The nanobody covered two patches on its target, an HTH psq-type domain-containing protein from an unclassified Rathayibacter. One was a glycine-containing loop with its flanking helices; the other was a largely helical surface offering methionine, tryptophan and leucine side chains. Every structure here was predicted, and every binding outcome was computed rather than measured.

Target sequence: MRLSDEQKTKLAAEYAAGGNIRQLAMSWGVSREAVRSALKQQHVPVRQVVLTENQLEDAASMKTRGWSLNQLGALYGVDPKTMKARLLARAQGSE

Starting nanobody: DVQLVESGGGLVQPGGSLRLSCAASESISSINNLAWYRQGPGEQRELVAVILLVGLPLYADSVKGRFTISRDNAKNMVYLLMSNLRPEDTAVYYCNRIPGGPWGQGTQVTVSS

Predicted complex (target, then binder):
Amino acid sequence: MRLSDEQKTKLAAEYAAGGNIRQLAMSWGVSREAVRSALKQQHVPVRQVVLTENQLEDAASMKTRGWSLNQLGALYGVDPKTMKARLLARAQGSE
Amino acid sequence: DVQLVESGGGLVQPGGSLRLSCAASESISSINNLAWYRQGPGEQRELVAVILLVGLPLYADSVKGRFTISRDNAKNMVYLLMSNLRPEDTAVYYCNRIPGGPWGQGTQVTVSS
């Protein structure tokens, strides 16, 4: 699906409001690369995603309560495989 | 800081429905993650549903298919439509951002046969 210039402007505004690239891709029905391209065309720099210790604690609790890696990835803006690796490393290193 | 006030709780029989409302003190148009949490007797507060700025909902497995979260940015409202309620849904329900805090009084939902 090709985004119009108006759609790219709206997408960039949602990113500025705090949306992450993974959420925007899901919401607009486009690839993450299409989201990145739209942000580049709108001159919006892509933020680095860094999971804080508090976010990892929250994610670990949610995982225990049945939230999926895909849901956690969408919520925090990271790949589900990365989320799984970070949660596993935290459990092994802190216990 | 935005204040969020919950309402719409009550006593309902199993299988019943309730609609919770969350009124914001200021515009929510720029707030990405808005959510409902709940805290049952003797339990820790838990995230139940999330509604993103773009309208994408996420649900805990325990409520998926029964609860519907929505937001109305024009009215500064967040809603939780709860259907097919079960006794284990009994809790104080809170509206907040992610991460949550500070917490309001919440609204009590009691599902009792």

Numbering runs sequentially along each chain, not by an antibody scheme, and residues are the binder's unless assigned to the target.

## Mutant 1: positions 52 and 58

Introducing Leu52Gly and Leu58Tyr into CDR2 decreased predicted affinity. Leu52 had rested against target Gln23, whereas glycine only grazed target Leu75. Tyr58 settled against target Trp67, which Leu58 had merely brushed. The whole pose also shifted, so neither edit could be blamed alone. The starting design remained the running best.

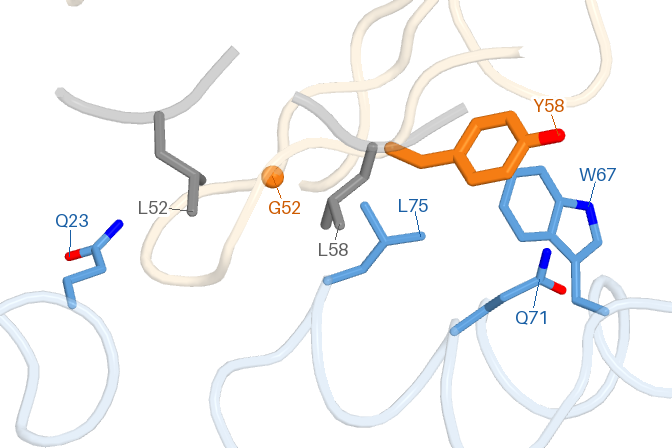
Leu52Gly and Leu58Tyr near target Gln23, Trp67, Gln71 and Leu75, with old side chains gray, new ones orange and target residues blue. In every panel, a dashed line is a polar contact in that particular model; a bond that most other predictions lack is treated as absent in the text.

## Mutant 2: positions 30 and 98

The predicted binding verdict for Ser30Tyr with Ile98Val was steady. In CDR1, tyrosine made fuller contact with target Ala17 than serine had; in CDR3, valine met target Leu75 as isoleucine had. Neither edit was kept.

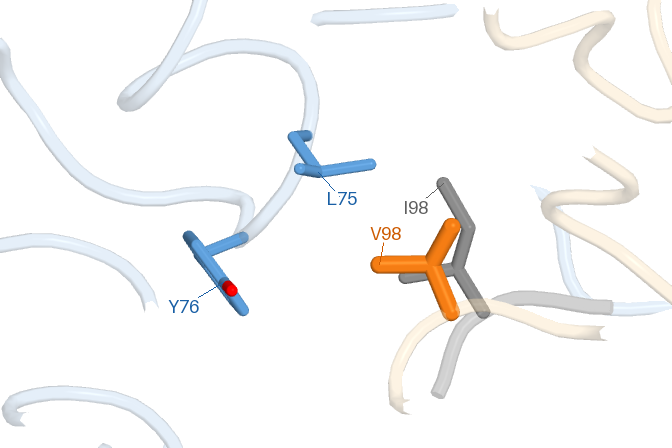
Ile98Val beside target Leu75 and Tyr76.

## Mutant 3: positions 54 and 98

Judged against the running best, the mutant with Val54Ser and Ile98Phe had a firmer predicted hold. In CDR2, serine largely gave up valine's contacts with target Glu14 and Ser27. Phe98 reached beyond target Leu75 to Met62 and Tyr76, suggesting that an aromatic ring filled this hydrophobic patch better.

Elsewhere, Asn33 gained a hydrogen bond to target Gln23, while Val50 and Leu58 closed onto target Leu75. Both edits were carried forward.

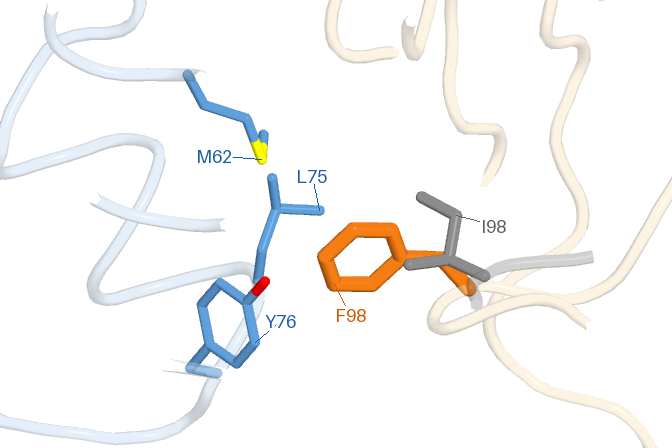
Ile98Phe among target Met62, Leu75 and Tyr76.

## Mutant 4: position 59

Introducing Tyr59Phe into CDR2 left predicted affinity essentially unchanged. Both residues hydrogen-bonded to target Gln71 through their own backbone, which probably made the side-chain hydroxyl dispensable. Tyr59 stayed.

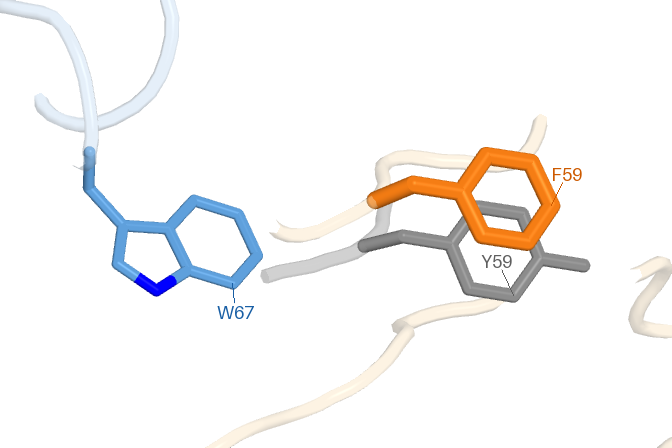
Tyr59Phe beside target Trp67.

## Mutant 5: positions 32 and 53

For Asn32Pro with Leu53Ser, the computed verdict was worsened binding. Asn32 in CDR1 had hydrogen-bonded to target Gln23 and the backbones of target Ala17 and Gly18. Proline, which has no backbone NH or polar side chain, lay against target Ala17, Gly18 and Gly19 without those bonds.

In CDR2, Ser53 exchanged leucine's contact with target Glu14 for a hydrogen bond to target Ser27. Phe98 also lost target Met62. New contacts from Ser54 and Asp61 apparently did not compensate, and the pair was dropped.

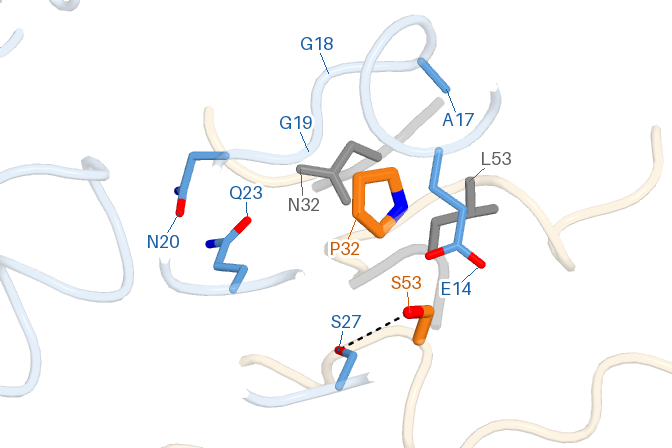
Asn32Pro and Leu53Ser near target Glu14, Ala17, Gly18, Gly19, Gln23 and Ser27.

## Mutant 6: position 32

Compared with the running best, the Asn32His mutant's modelled hold was firmer. Histidine kept the backbone hydrogen bond with target Ala17 and spread across target Glu14, Ala17, Gly18, Gly19 and Gln23. This broader fit seemed to outweigh losing asparagine's other hydrogen bonds. Asp61 also reached target Gly66. His32 joined the running best.

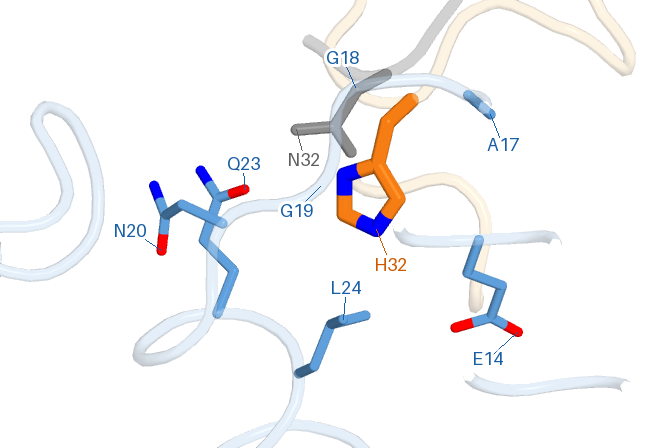
Asn32His against target Glu14, Ala17, Gly18, Gly19 and Gln23.

## Mutant 7: positions 53 and 98

Introducing Leu53Ser and Phe98Asp sharply decreased predicted affinity. Leu53 had leaned on target Glu14, and Phe98 on target Leu75 and Tyr76. The mutant could not be placed reliably, so its contacts were unknown, but bringing a charged aspartate to a hydrophobic patch was a plausible cost. Both edits were discarded.

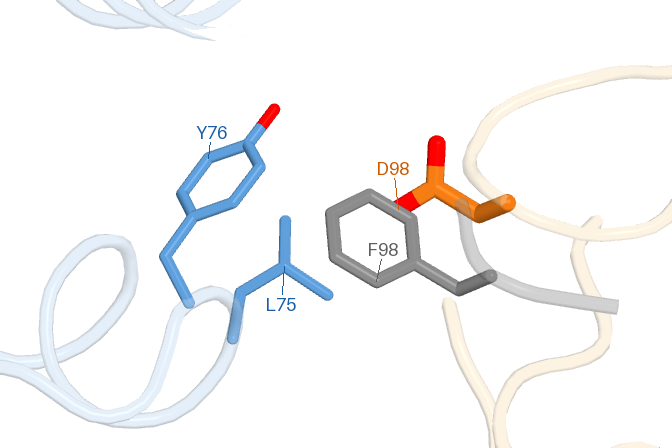
Phe98Asp with target Leu75 and Tyr76.

## Mutant 8: positions 33 and 98

The verdict on Asn33Arg with Phe98Thr was greatly worsened predicted binding. Again, no trustworthy pose emerged. Arginine may have been too long to reproduce the Asn33 hydrogen bond to target Gln23, and threonine too small and polar to cover target Leu75 and Tyr76. The running best stood.

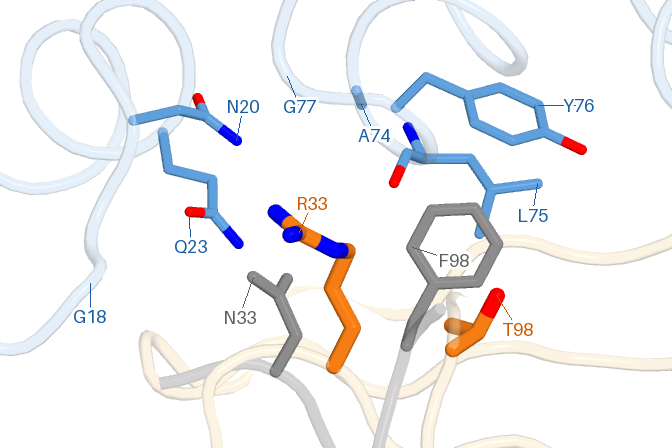
Asn33Arg and Phe98Thr with target Gly18, Gln23, Leu75 and Tyr76.

## Mutant 9: positions 58 and 99

Against the running best, Leu58Met with Pro99Arg gave a firmer predicted hold. Methionine preserved leucine's contact with target Leu75. In CDR3, proline had only skimmed target Gln55, whereas arginine lay against target Tyr76, although Asp61 left target Gly66. Arginine's flat, charged tip often suits aromatic rings, a possible explanation that this paired change could not isolate. Both edits were kept.

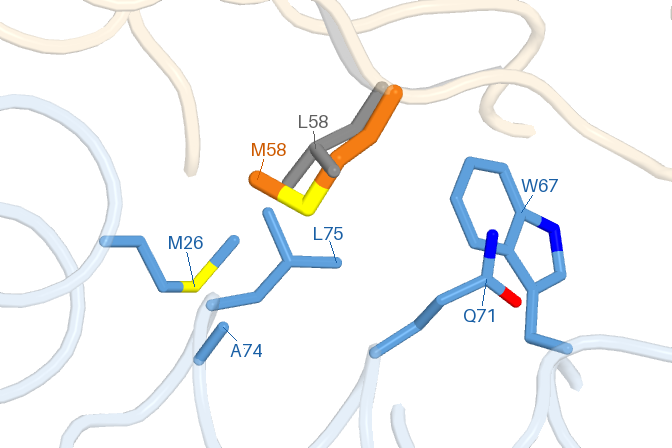
Leu58Met near target Met26, Trp67, Gln71, Ala74 and Leu75.

## Mutant 10: positions 59 and 99

Introducing Tyr59Gly and Arg99Lys lowered expected affinity. Gly59 retained the backbone bond to target Gln71, and Lys99 still met target Tyr76, so lost contacts did not explain the decline. Glycine may have loosened the backbone, or lysine may have matched the ring less well. Neither was adopted.

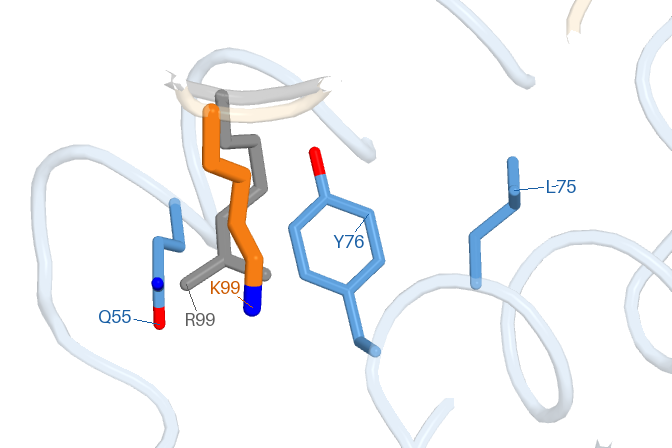
Arg99Lys near target Gln55, Leu75 and Tyr76.

## Mutant 11: positions 54 and 59

For Ser54Val with Tyr59Phe, the predicted verdict was much worse binding. Valine pressed against target Ser27, which serine had scarcely reached, while Phe59 kept the backbone bond to target Gln71. However, His32 lost its contact with target Glu14 and its bond with target Ala17, and Asn33 lost its bond to target Gln23. Since Tyr59Phe had been neutral earlier, valine was the likelier cause. Both edits were dropped.

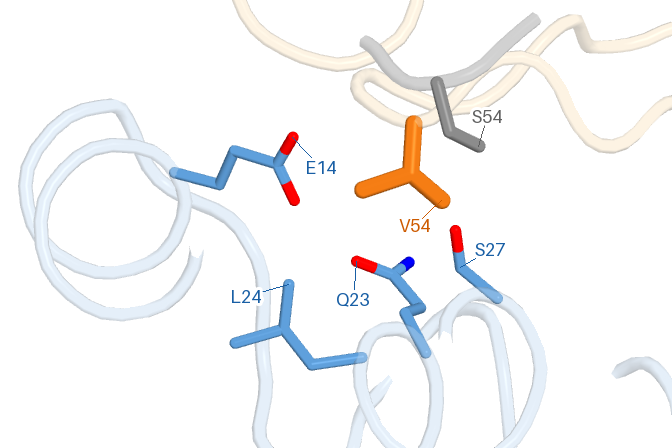
Ser54Val near target Glu14, Gln23, Leu24 and Ser27.

## Mutant 12: positions 30 and 59

Judged against the running best, Ser30Met with Tyr59Asn gave a looser modelled hold. Methionine added only a glancing contact with target Ala13 to serine's with target Ala17, and Asn59 maintained the backbone bond to target Gln71. The contacts offered no clear explanation, and the pair was set aside.

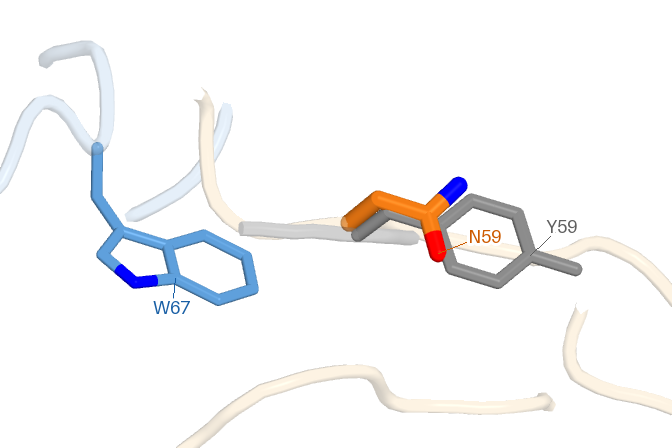
Tyr59Asn beside target Trp67.

## Mutant 13: position 54

Introducing Ser54Val alone greatly decreased predicted affinity. Valine again sat more closely against target Ser27, while His32 lost its packing against target Glu14 and Ala17. The branched side chain apparently gained a local contact at the expense of seating CDR1. Ser54 stayed.

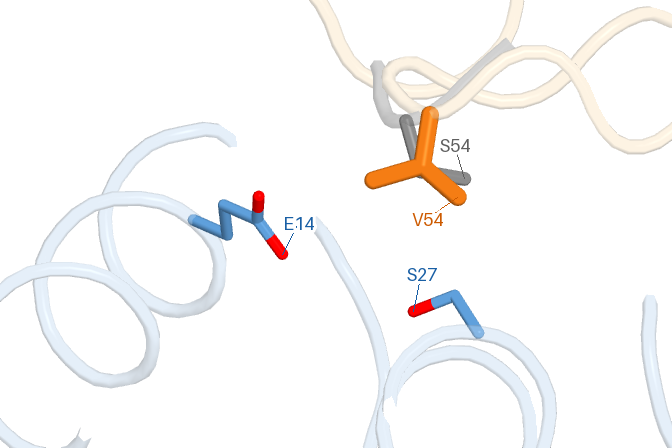
Ser54Val beside target Glu14 and Ser27.

## Mutant 14: position 29

The computed binding verdict for Ser29Ala was steady. This CDR1 serine had only brushed target Ala17, and alanine made no consistent contact, suggesting a peripheral position. The edit was not retained.

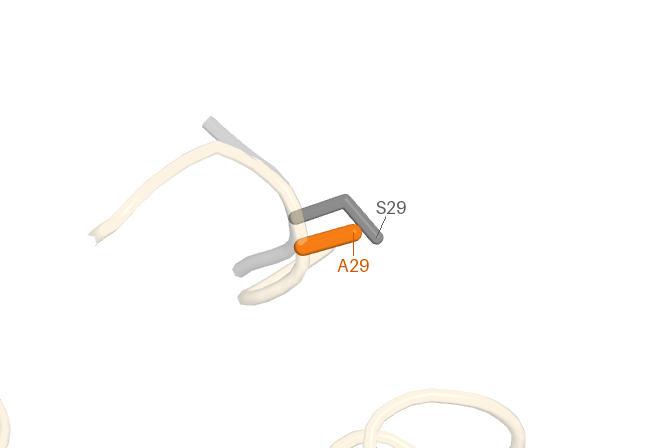
Ser29Ala, with no target residue close enough to draw.

## Mutant 15: position 53

Relative to the running best, the Leu53Gly mutant's predicted hold was far looser. Leucine had rested on target Glu14, probably along the nonpolar stem of that side chain. Glycine made no lasting contact and may also have made CDR2 more flexible. Leu53 stayed.

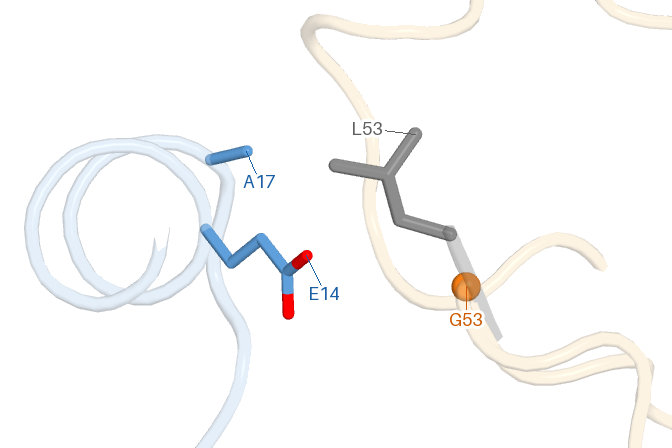
Leu53Gly near target Glu14 and Ala17.

## Mutant 16: position 59

Introducing Tyr59Phe into the current running best left expected affinity about the same. The backbone bond to target Gln71 persisted, again suggesting that the hydroxyl contributed little. Tyrosine was retained.

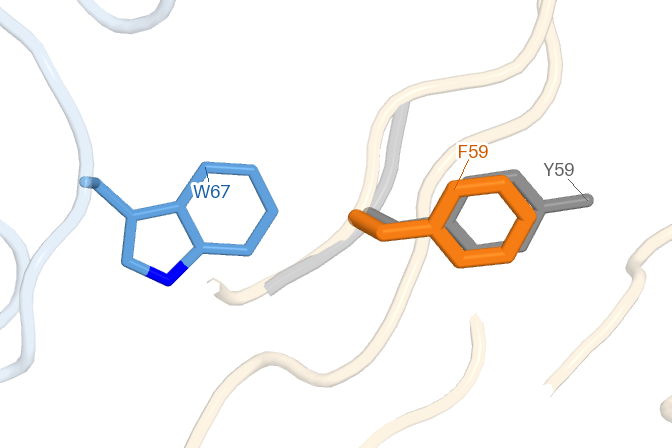
Tyr59Phe next to target Trp67.

## What the predictions favored

The overall best was mutant 9, carrying Asn32His, Val54Ser, Leu58Met, Ile98Phe and Pro99Arg. Its predicted binding was far better than the starting design's, and its interface was modelled with confidence.

Final nanobody: DVQLVESGGGLVQPGGSLRLSCAASESISSIHNLAWYRQGPGEQRELVAVILLSGLPMYADSVKGRFTISRDNAKNMVYLLMSNLRPEDTAVYYCNRFRGGPWGQGTQVTVSS

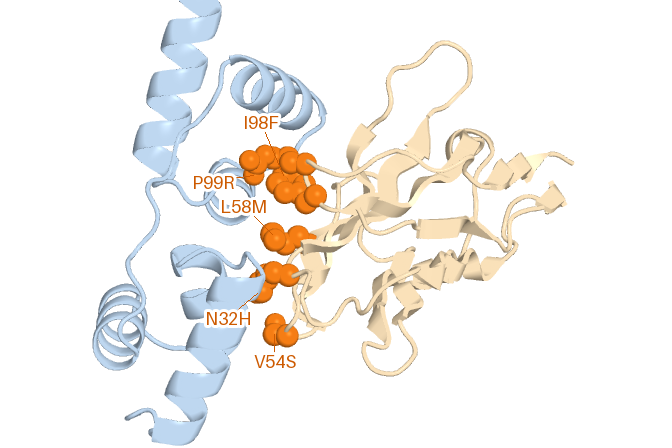
The final complex, with the target pale blue, the binder pale orange and side chains that differ from the start as orange spheres.

Around the target's glycine loop, the predictions favored histidine at position 32 for broad contact, Asn33 for a hydrogen bond to target Gln23, and a small serine at 54. Leucines at 52, 53 and 56 covered the neighboring target helices.

On the hydrophobic patch, they favored an aromatic Phe98 against target Leu75 and Tyr76, with nonpolar Val50 and Met58 also meeting that leucine and Arg99 meeting that tyrosine. Glu46 supplied a salt bridge to target Arg65, while Leu47 and Ala60 rested on target Trp67; these three binder positions were never varied. Position 59 accepted either tyrosine or phenylalanine.

The clearest changes to avoid were valine at 54 and glycine at 53. Paired edits also argued, less directly, against proline at 32, arginine at 33, glycine at 52, small polar or acidic residues at 98, and removing the ring at 59.